# Design review of a minibinder against C. elegans Clp protease subunit 1

The target is the mitochondrial ATP-dependent Clp protease proteolytic subunit 1 from Caenorhabditis elegans.

Target sequence: IPFVIDNEGKGERTYDIYSRLLRDRIVCLMTPVDDFIASALIAQLLFLQSESGKKPIHMYINSPGGSVTAGLAIYDTIQMISAPVSTWVIGQASSMGSLLLCAGEKGMRSALPNSRIMVHQPSGGAQGTCSDIVIRAEEITRLKRRLNEIYVHHTGMSYDEIEKTLDRDRFMSAHEALKFGLVDQIETHNGSMPSD

Starting binder sequence: MARLVRLVAAALRRLGITDAQVRRVMRRYNRMARGKTIEEQKRILQLLAARAILVYQPGAFDPGYRRDFLRTIDEKLDELA

The predicted pose of the binder on its target:
Amino acid sequence: IPFVIDNEGKGERTYDIYSRLLRDRIVCLMTPVDDFIASALIAQLLFLQSESGKKPIHMYINSPGGSVTAGLAIYDTIQMISAPVSTWVIGQASSMGSLLLCAGEKGMRSALPNSRIMVHQPSGGAQGTCSDIVIRAEEITRLKRRLNEIYVHHTGMSYDEIEKTLDRDRFMSAHEALKFGLVDQIETHNGSMPSD
Amino acid sequence: MARLVRLVAAALRRLGITDAQVRRVMRRYNRMARGKTIEEQKRILQLLAARAILVYQPGAFDPGYRRDFLRTIDEKLDELA
């Protein structure tokens, strides 16, 4: 599905495209993940769920990731609603983008052939007294465990294998992401059906 | 429904919507949900939550898109009133 950014300088043209996509149950994560895009996606997901709890929602992802907290808010919303969410990576799904990619409905997670996917553990820092540093380290450790558990749930890989893989930045081709269990199929433009 | 209401309220707070704002949303939910089926109550809750995000987090949206999205939500809420 093509995404066109019109350079007329008015949000109305971009708005018209996204409004049509929303009507077709299509939502787009095409930016870094932050509180603003999370608010937009969550509002869209809740609206689409209210329209139908059974028809799929299609989420298109081209994102380097970003805020873990914002990404988890989107993730929780996907798991809370009953409508299945089909996920598609176009360009990249990195960090929280890859978590949201794999969070799609099993069997409905797709990658385009030249997509790049990256997984890694969360990063952070700490400053202050020894106690302050320990508190921050414990918090990021709990976050790491939770994120790893999410990948385990959606890939079916063991916790140890997930932890090992995410220890450093792990870049994957679409094929590698398929073998890892982040997506269910690779779609090609040549394999696309004409519009109905 | 009590569990779903609590989950939605928590989600709104996580997005930075204040306790006072969430309470306002839930008061409207409680008024609209009276006498409705469970499925209607779920739809009302979801629409009101989406509406709250559009109203209280406006910077996430193009103004024209936000206006039309709010109009669409309000039309759907009117159908359920």

All structures and outcomes here are model-based predictions, and none has been tested experimentally.

## The central helices and the loop between them

Step 1 makes A50F/F69W in the binder. A50, in helix 3, rests on target A43, while F69, in helix 4, contacts target L22, A43, Q44 and F47. Applied to the starting binder, the pair is predicted to be detrimental to binding and is dropped. The variant has no reliable bound structure. Both positions face target A43, so enlarging them together may overcrowd that spot.

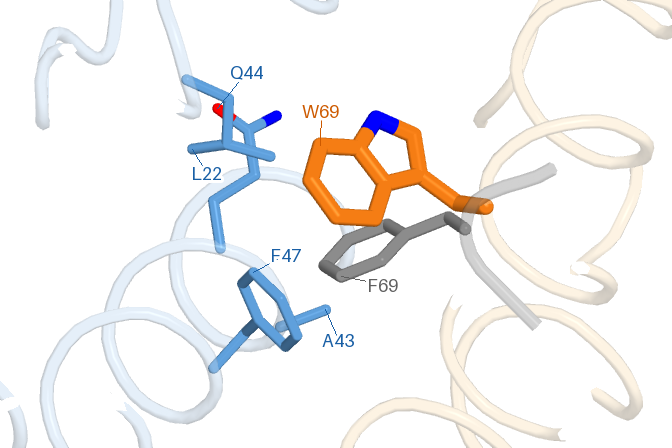
Binder F69W is shown with target L22, A43, Q44 and F47, with the old side chain gray, the new one orange and target residues blue. Dashes in these pictures mark polar contacts in a single prediction; a bond that most other predictions lack is treated as absent in the text.

Step 2 tries D62H/I73A. Binder loop residue D62 has no lasting target contact, and I73, in helix 4, only grazes target F47. The variant is expected to lose affinity, so the parent sequence stays. Its placement is uncertain, and the sparse original contacts do not explain the loss.

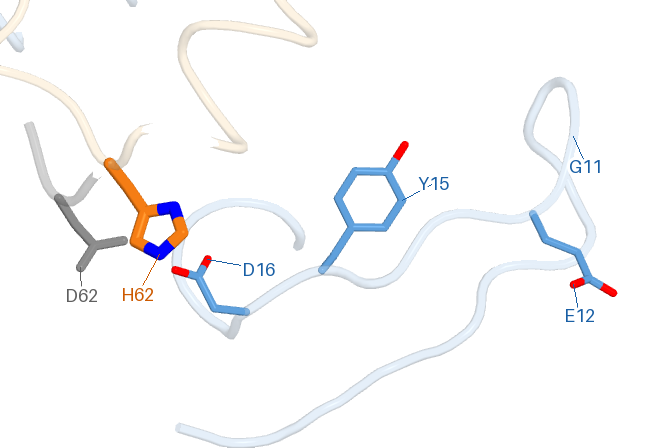
Binder D62H is shown near target G11, E12, Y15 and D16.

Step 3 makes R14Y/L15Q in helix 1. Binder R14 touches target A73 and forms a salt bridge with target D76, while binder L15 lies against target S39 and I42. Placed in the parent sequence, the pair shifts predicted binding unfavorably and is set aside. No dependable pose emerges. Removing the positive charge or making a hydrophobic contact polar could each be responsible.

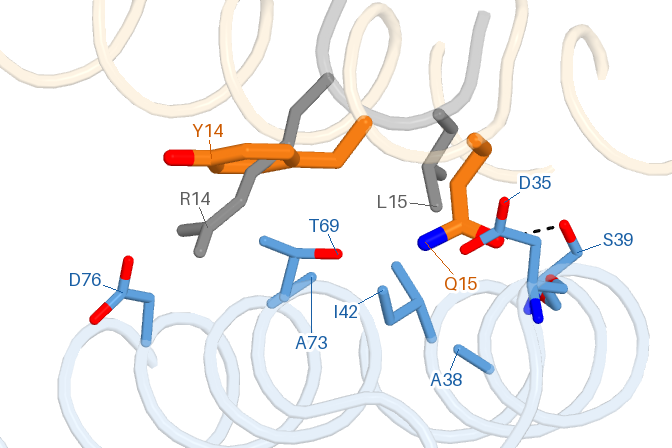
Binder R14Y/L15Q is shown with target D35, A38, S39, I42, T69, A73 and D76.

Step 4 combines A50Y/F61I. Binder A50 meets target A43, and F61 reaches from the binder's loop to target A40 and A43. The takeaway is that predicted binding deteriorates, and neither mutation is kept. The bound arrangement is unresolved. Tyrosine may be too bulky here, and isoleucine may cover the two target alanines less well than a flat ring.

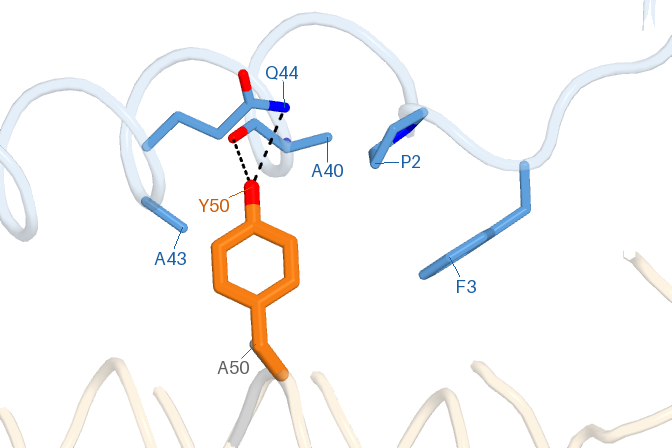
Binder A50Y is shown with target P2, F3, A40, A43 and Q44, with the old binder laid onto the new pose.

Step 5 tests D62S/Y65Q. Binder D62 lacks a steady partner, whereas Y65, in helix 4, touches target S19 and hydrogen-bonds to target Q44. In models of the complex, the variant binds less favorably than the parent sequence, which is retained. The new contacts cannot be assigned with confidence. Glutamine can form hydrogen bonds, but may lack the reach and packing surface of tyrosine.

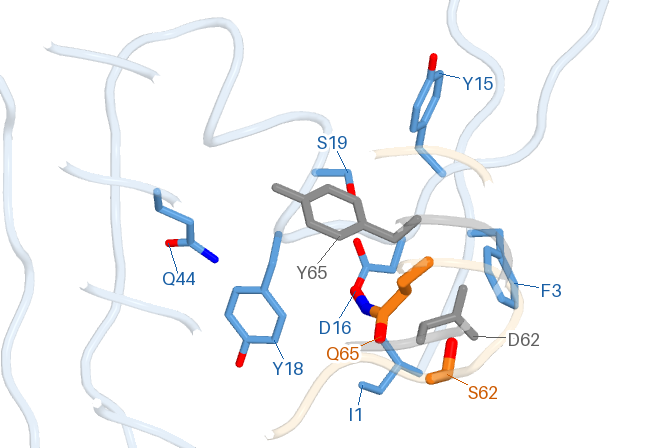
Binder D62S/Y65Q is shown with target I1, F3, Y15, D16, Y18, S19 and Q44.

## The target surface around I42, L46 and D76

Step 6 makes the single mutation I53Y in binder helix 3, where isoleucine contacts target S39, I42 and A43. Applied to this binder, it is predicted to be strongly beneficial and enters the parent sequence. Y53 keeps target S39 and I42 and exchanges A43 for L46. Nearby, binder L54 picks up target A43, and binder L15 trades target I42 for A73. The longer side chain plausibly helps by covering the hydrophobic target L46.

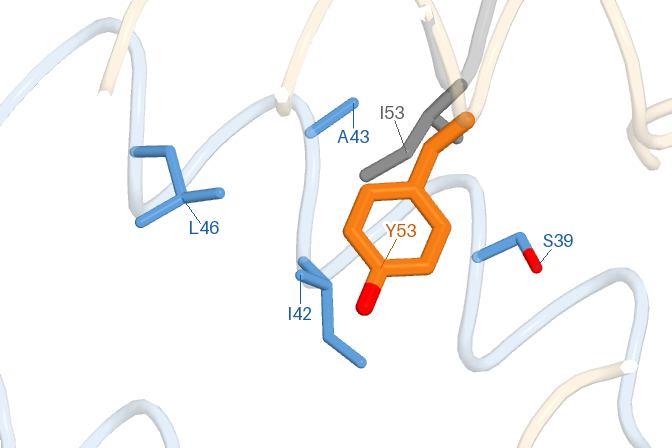
Binder I53Y is shown with target S39, I42, A43 and L46.

Step 7 introduces A11L/Q46F. Binder A11, in helix 1, makes no consistent contact, and Q46, in helix 3, touches target S50 and hydrogen-bonds to its backbone. The variant gains substantially in predicted affinity, and both mutations carry forward. Binder L11 now reaches target I42, L46 and T77, while binder F46 lies across target L46, Q49 and S50. Burying more nonpolar surface probably outweighs the lost hydrogen bond, though neither mutation can be credited alone.

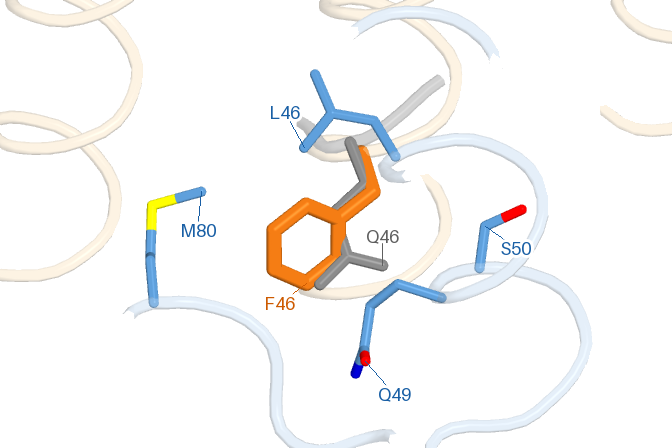
Binder Q46F is shown with target L46, Q49, S50 and M80.

Step 8 makes L47A/G64S. Binder L47, in helix 3, sits against target F47 and S50, and G64, in helix 4, just brushes target Y15. Placed in the parent sequence, the pair shifts computed binding sharply for the worse and is discarded. The variant cannot be positioned reliably. Loss of leucine's packing against target F47 is a plausible cause, but the serine may contribute.

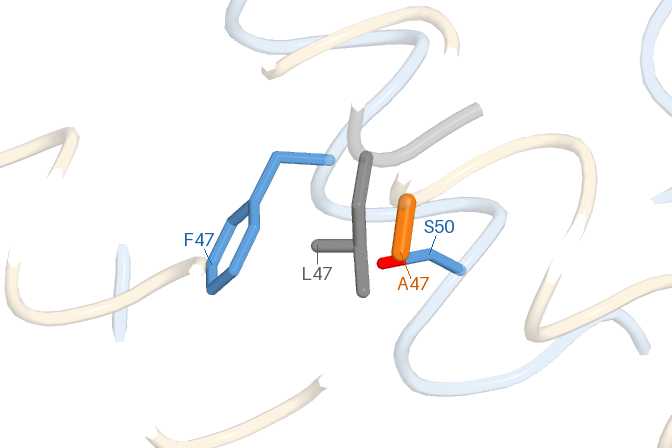
Binder L47A is shown with target F47 and S50.

Step 9 tries R14Q/G64E. Binder R14 holds the salt bridge to target D76, and binder G64 skims target Y15. Here the takeaway is that modelled binding deteriorates, leaving the parent sequence unchanged. Binder Q14 touches target A73 and hydrogen-bonds to D76, while binder E64 contacts target Y15 and E12. The likely costs are a neutral bond replacing a charge pair, and two negative side chains coming together.

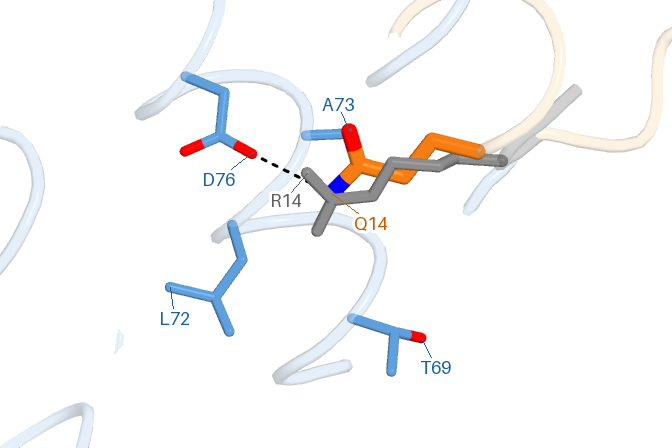
Binder R14Q is shown with target T69, L72, A73 and D76.

Step 10 makes V8M/Y53I, restoring the starting residue at binder position 53. V8, in helix 1, touches target M80, and Y53 covers target S39, I42 and L46. In the modelled complex, the variant binds more favorably than the parent sequence and replaces it. Binder M8 spans target L46 and M80, binder I53 returns to target S39, I42 and A43, and binder L15 regains target I42. With binder M8 and F46 covering target L46, the tyrosine that helped in step 6 may be redundant, although the reversal is not tested alone.

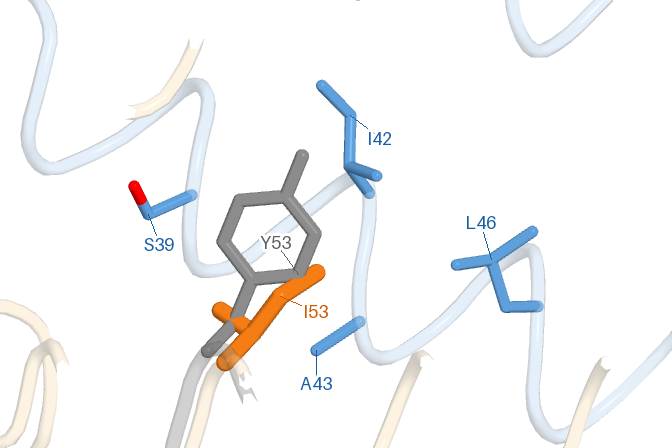
Binder Y53I is shown with target S39, I42, A43 and L46.

Step 11 tests F46Y/P63E. Binder F46 contacts target L46, Q49 and S50, while P63, in helix 4, has no regular partner. Applied to this binder, the pair is predicted to be about neutral and is not adopted. Y46 touches the same target residues, and E63 finds no steady contact. The ring appears to do the packing, with room for a hydroxyl.

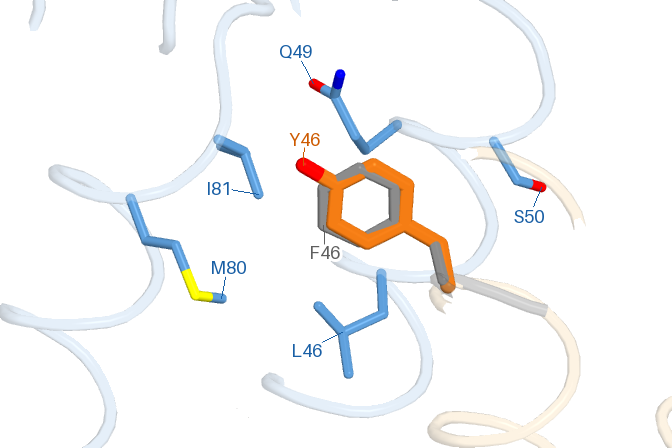
Binder F46Y is shown with target L46, Q49, S50, M80 and I81.

## The target surface around Y18, A43 and Q44

Step 12 makes A60S/Y65Q. Binder loop residue A60 touches target F36, and binder Y65 lies against target Y18 and S19 while hydrogen-bonding to Q44. The variant loses predicted affinity and is dropped. S60 moves to target A40, and Q65 contacts and hydrogen-bonds to target D16. This new bond probably cannot replace the lost packing and the link to target Q44.

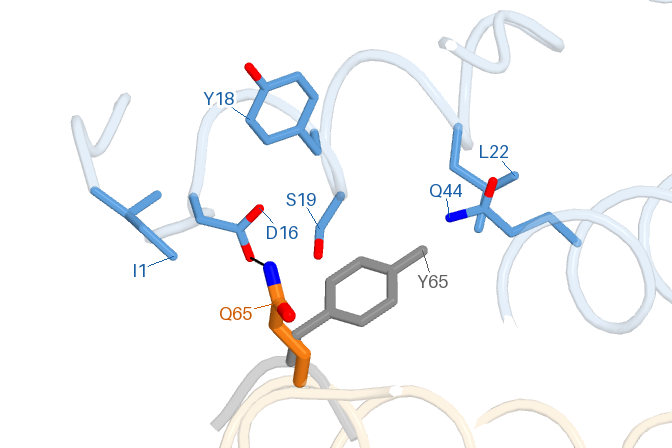
Binder Y65Q is shown with target I1, D16, Y18, S19, L22 and Q44.

Step 13 tries Q57K/Y65M. Binder loop residue Q57 scarcely reaches target S39, while binder Y65 engages target Y18, S19 and Q44. Placed in the parent sequence, the pair shifts expected binding unfavorably and is not kept. K57 stays marginal, and M65 contacts target Y15 and Y18, with a backbone hydrogen bond to Y15. The bond to target Q44 disappears, and binder R14 switches its salt bridge from target D76 to D35. Nonpolar bulk alone seems a poor substitute for tyrosine's ring and hydroxyl.

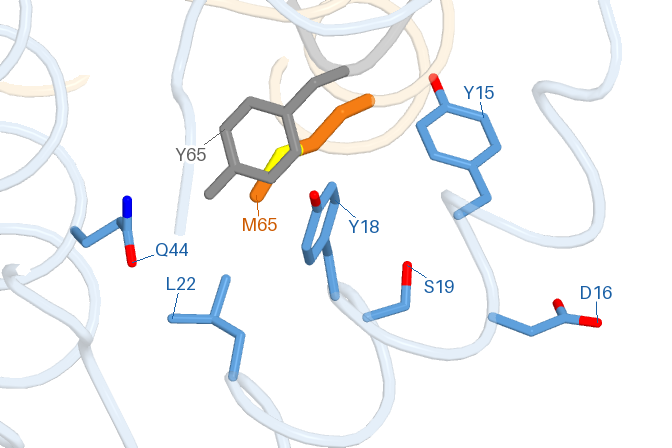
Binder Y65M is shown with target Y15, D16, Y18, S19, L22 and Q44.

Step 14 combines A50I/F61L. Binder A50 faces target A43, and binder F61 covers target A40 and A43. In the computed complex, the variant binds far less favorably than the parent sequence, which stands. I50 contacts target L46 and F47 instead, and L61 keeps only target A40. Binder L47 also loses target F47. As in steps 1 and 4, a larger residue at position 50 may wedge the helices apart, though a second mutation accompanies it each time.

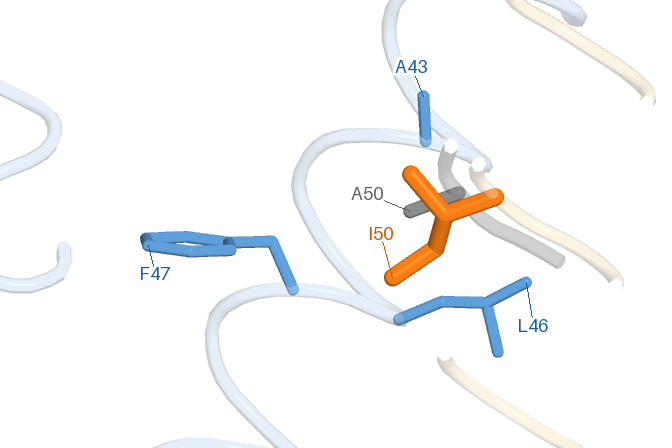
Binder A50I is shown with target A43, L46 and F47.

Step 15 makes Q57H/F69K. Binder Q57 lightly meets target S39, and binder F69 sits among target L22, A43, Q44 and F47. The takeaway is that predicted binding deteriorates greatly, and the pair is rejected. H57 rests on target S39, but K69 retains only target F47, and binder A50 loses target A43. A flexible, charged lysine probably suits this largely nonpolar pocket poorly.

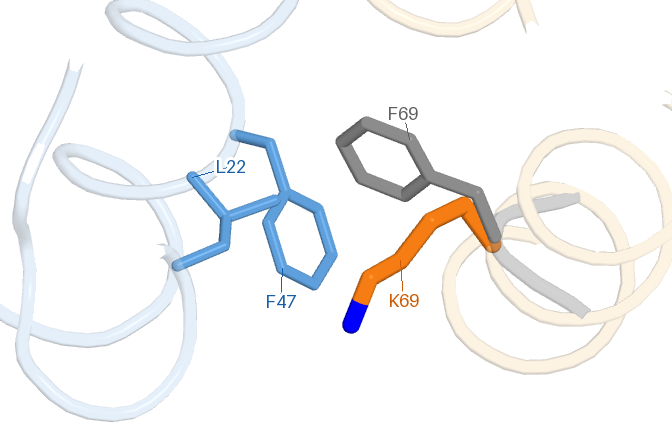
Binder F69K is shown with target L22 and F47, with the old binder laid onto the new pose.

## The interface as a whole

The best design in the series comes from step 10 and differs from the start by V8M/A11L/Q46F. It is predicted to bind far better than the starting binder, with a confidently modelled interface.

Final binder sequence: MARLVRLMAALLRRLGITDAQVRRVMRRYNRMARGKTIEEQKRILFLLAARAILVYQPGAFDPGYRRDFLRTIDEKLDELA

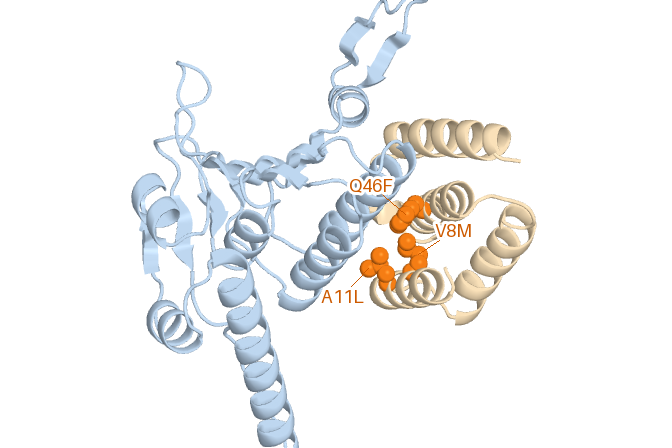
The final complex is shown with the target pale blue, the binder pale orange and the V8M/A11L/Q46F side chains as orange spheres.

The predictions favor hydrophobic coverage of target I42, L46 and M80, supplied by binder M8, L11, F46 and I53 alongside L4 and L15. Every predicted improvement brings a new side chain against target L46. Binder position 46 appears to accept phenylalanine or tyrosine, and tyrosine at 53 helps when target L46 is otherwise uncovered.

Elsewhere the evidence comes from paired mutations, so individual preferences are inferred. In the binder, the predictions favor a small A50 against target A43, aromatic F61 and F69 beside it, and a nonpolar L47 on target F47. They also favor binder Y65 bonded to target Q44 and a positive binder R14 paired with target D76. They disfavor bulk at binder position 50, a shortened side chain at 47, polar replacements at 15 and 69, and negative charge at 64 next to target E12.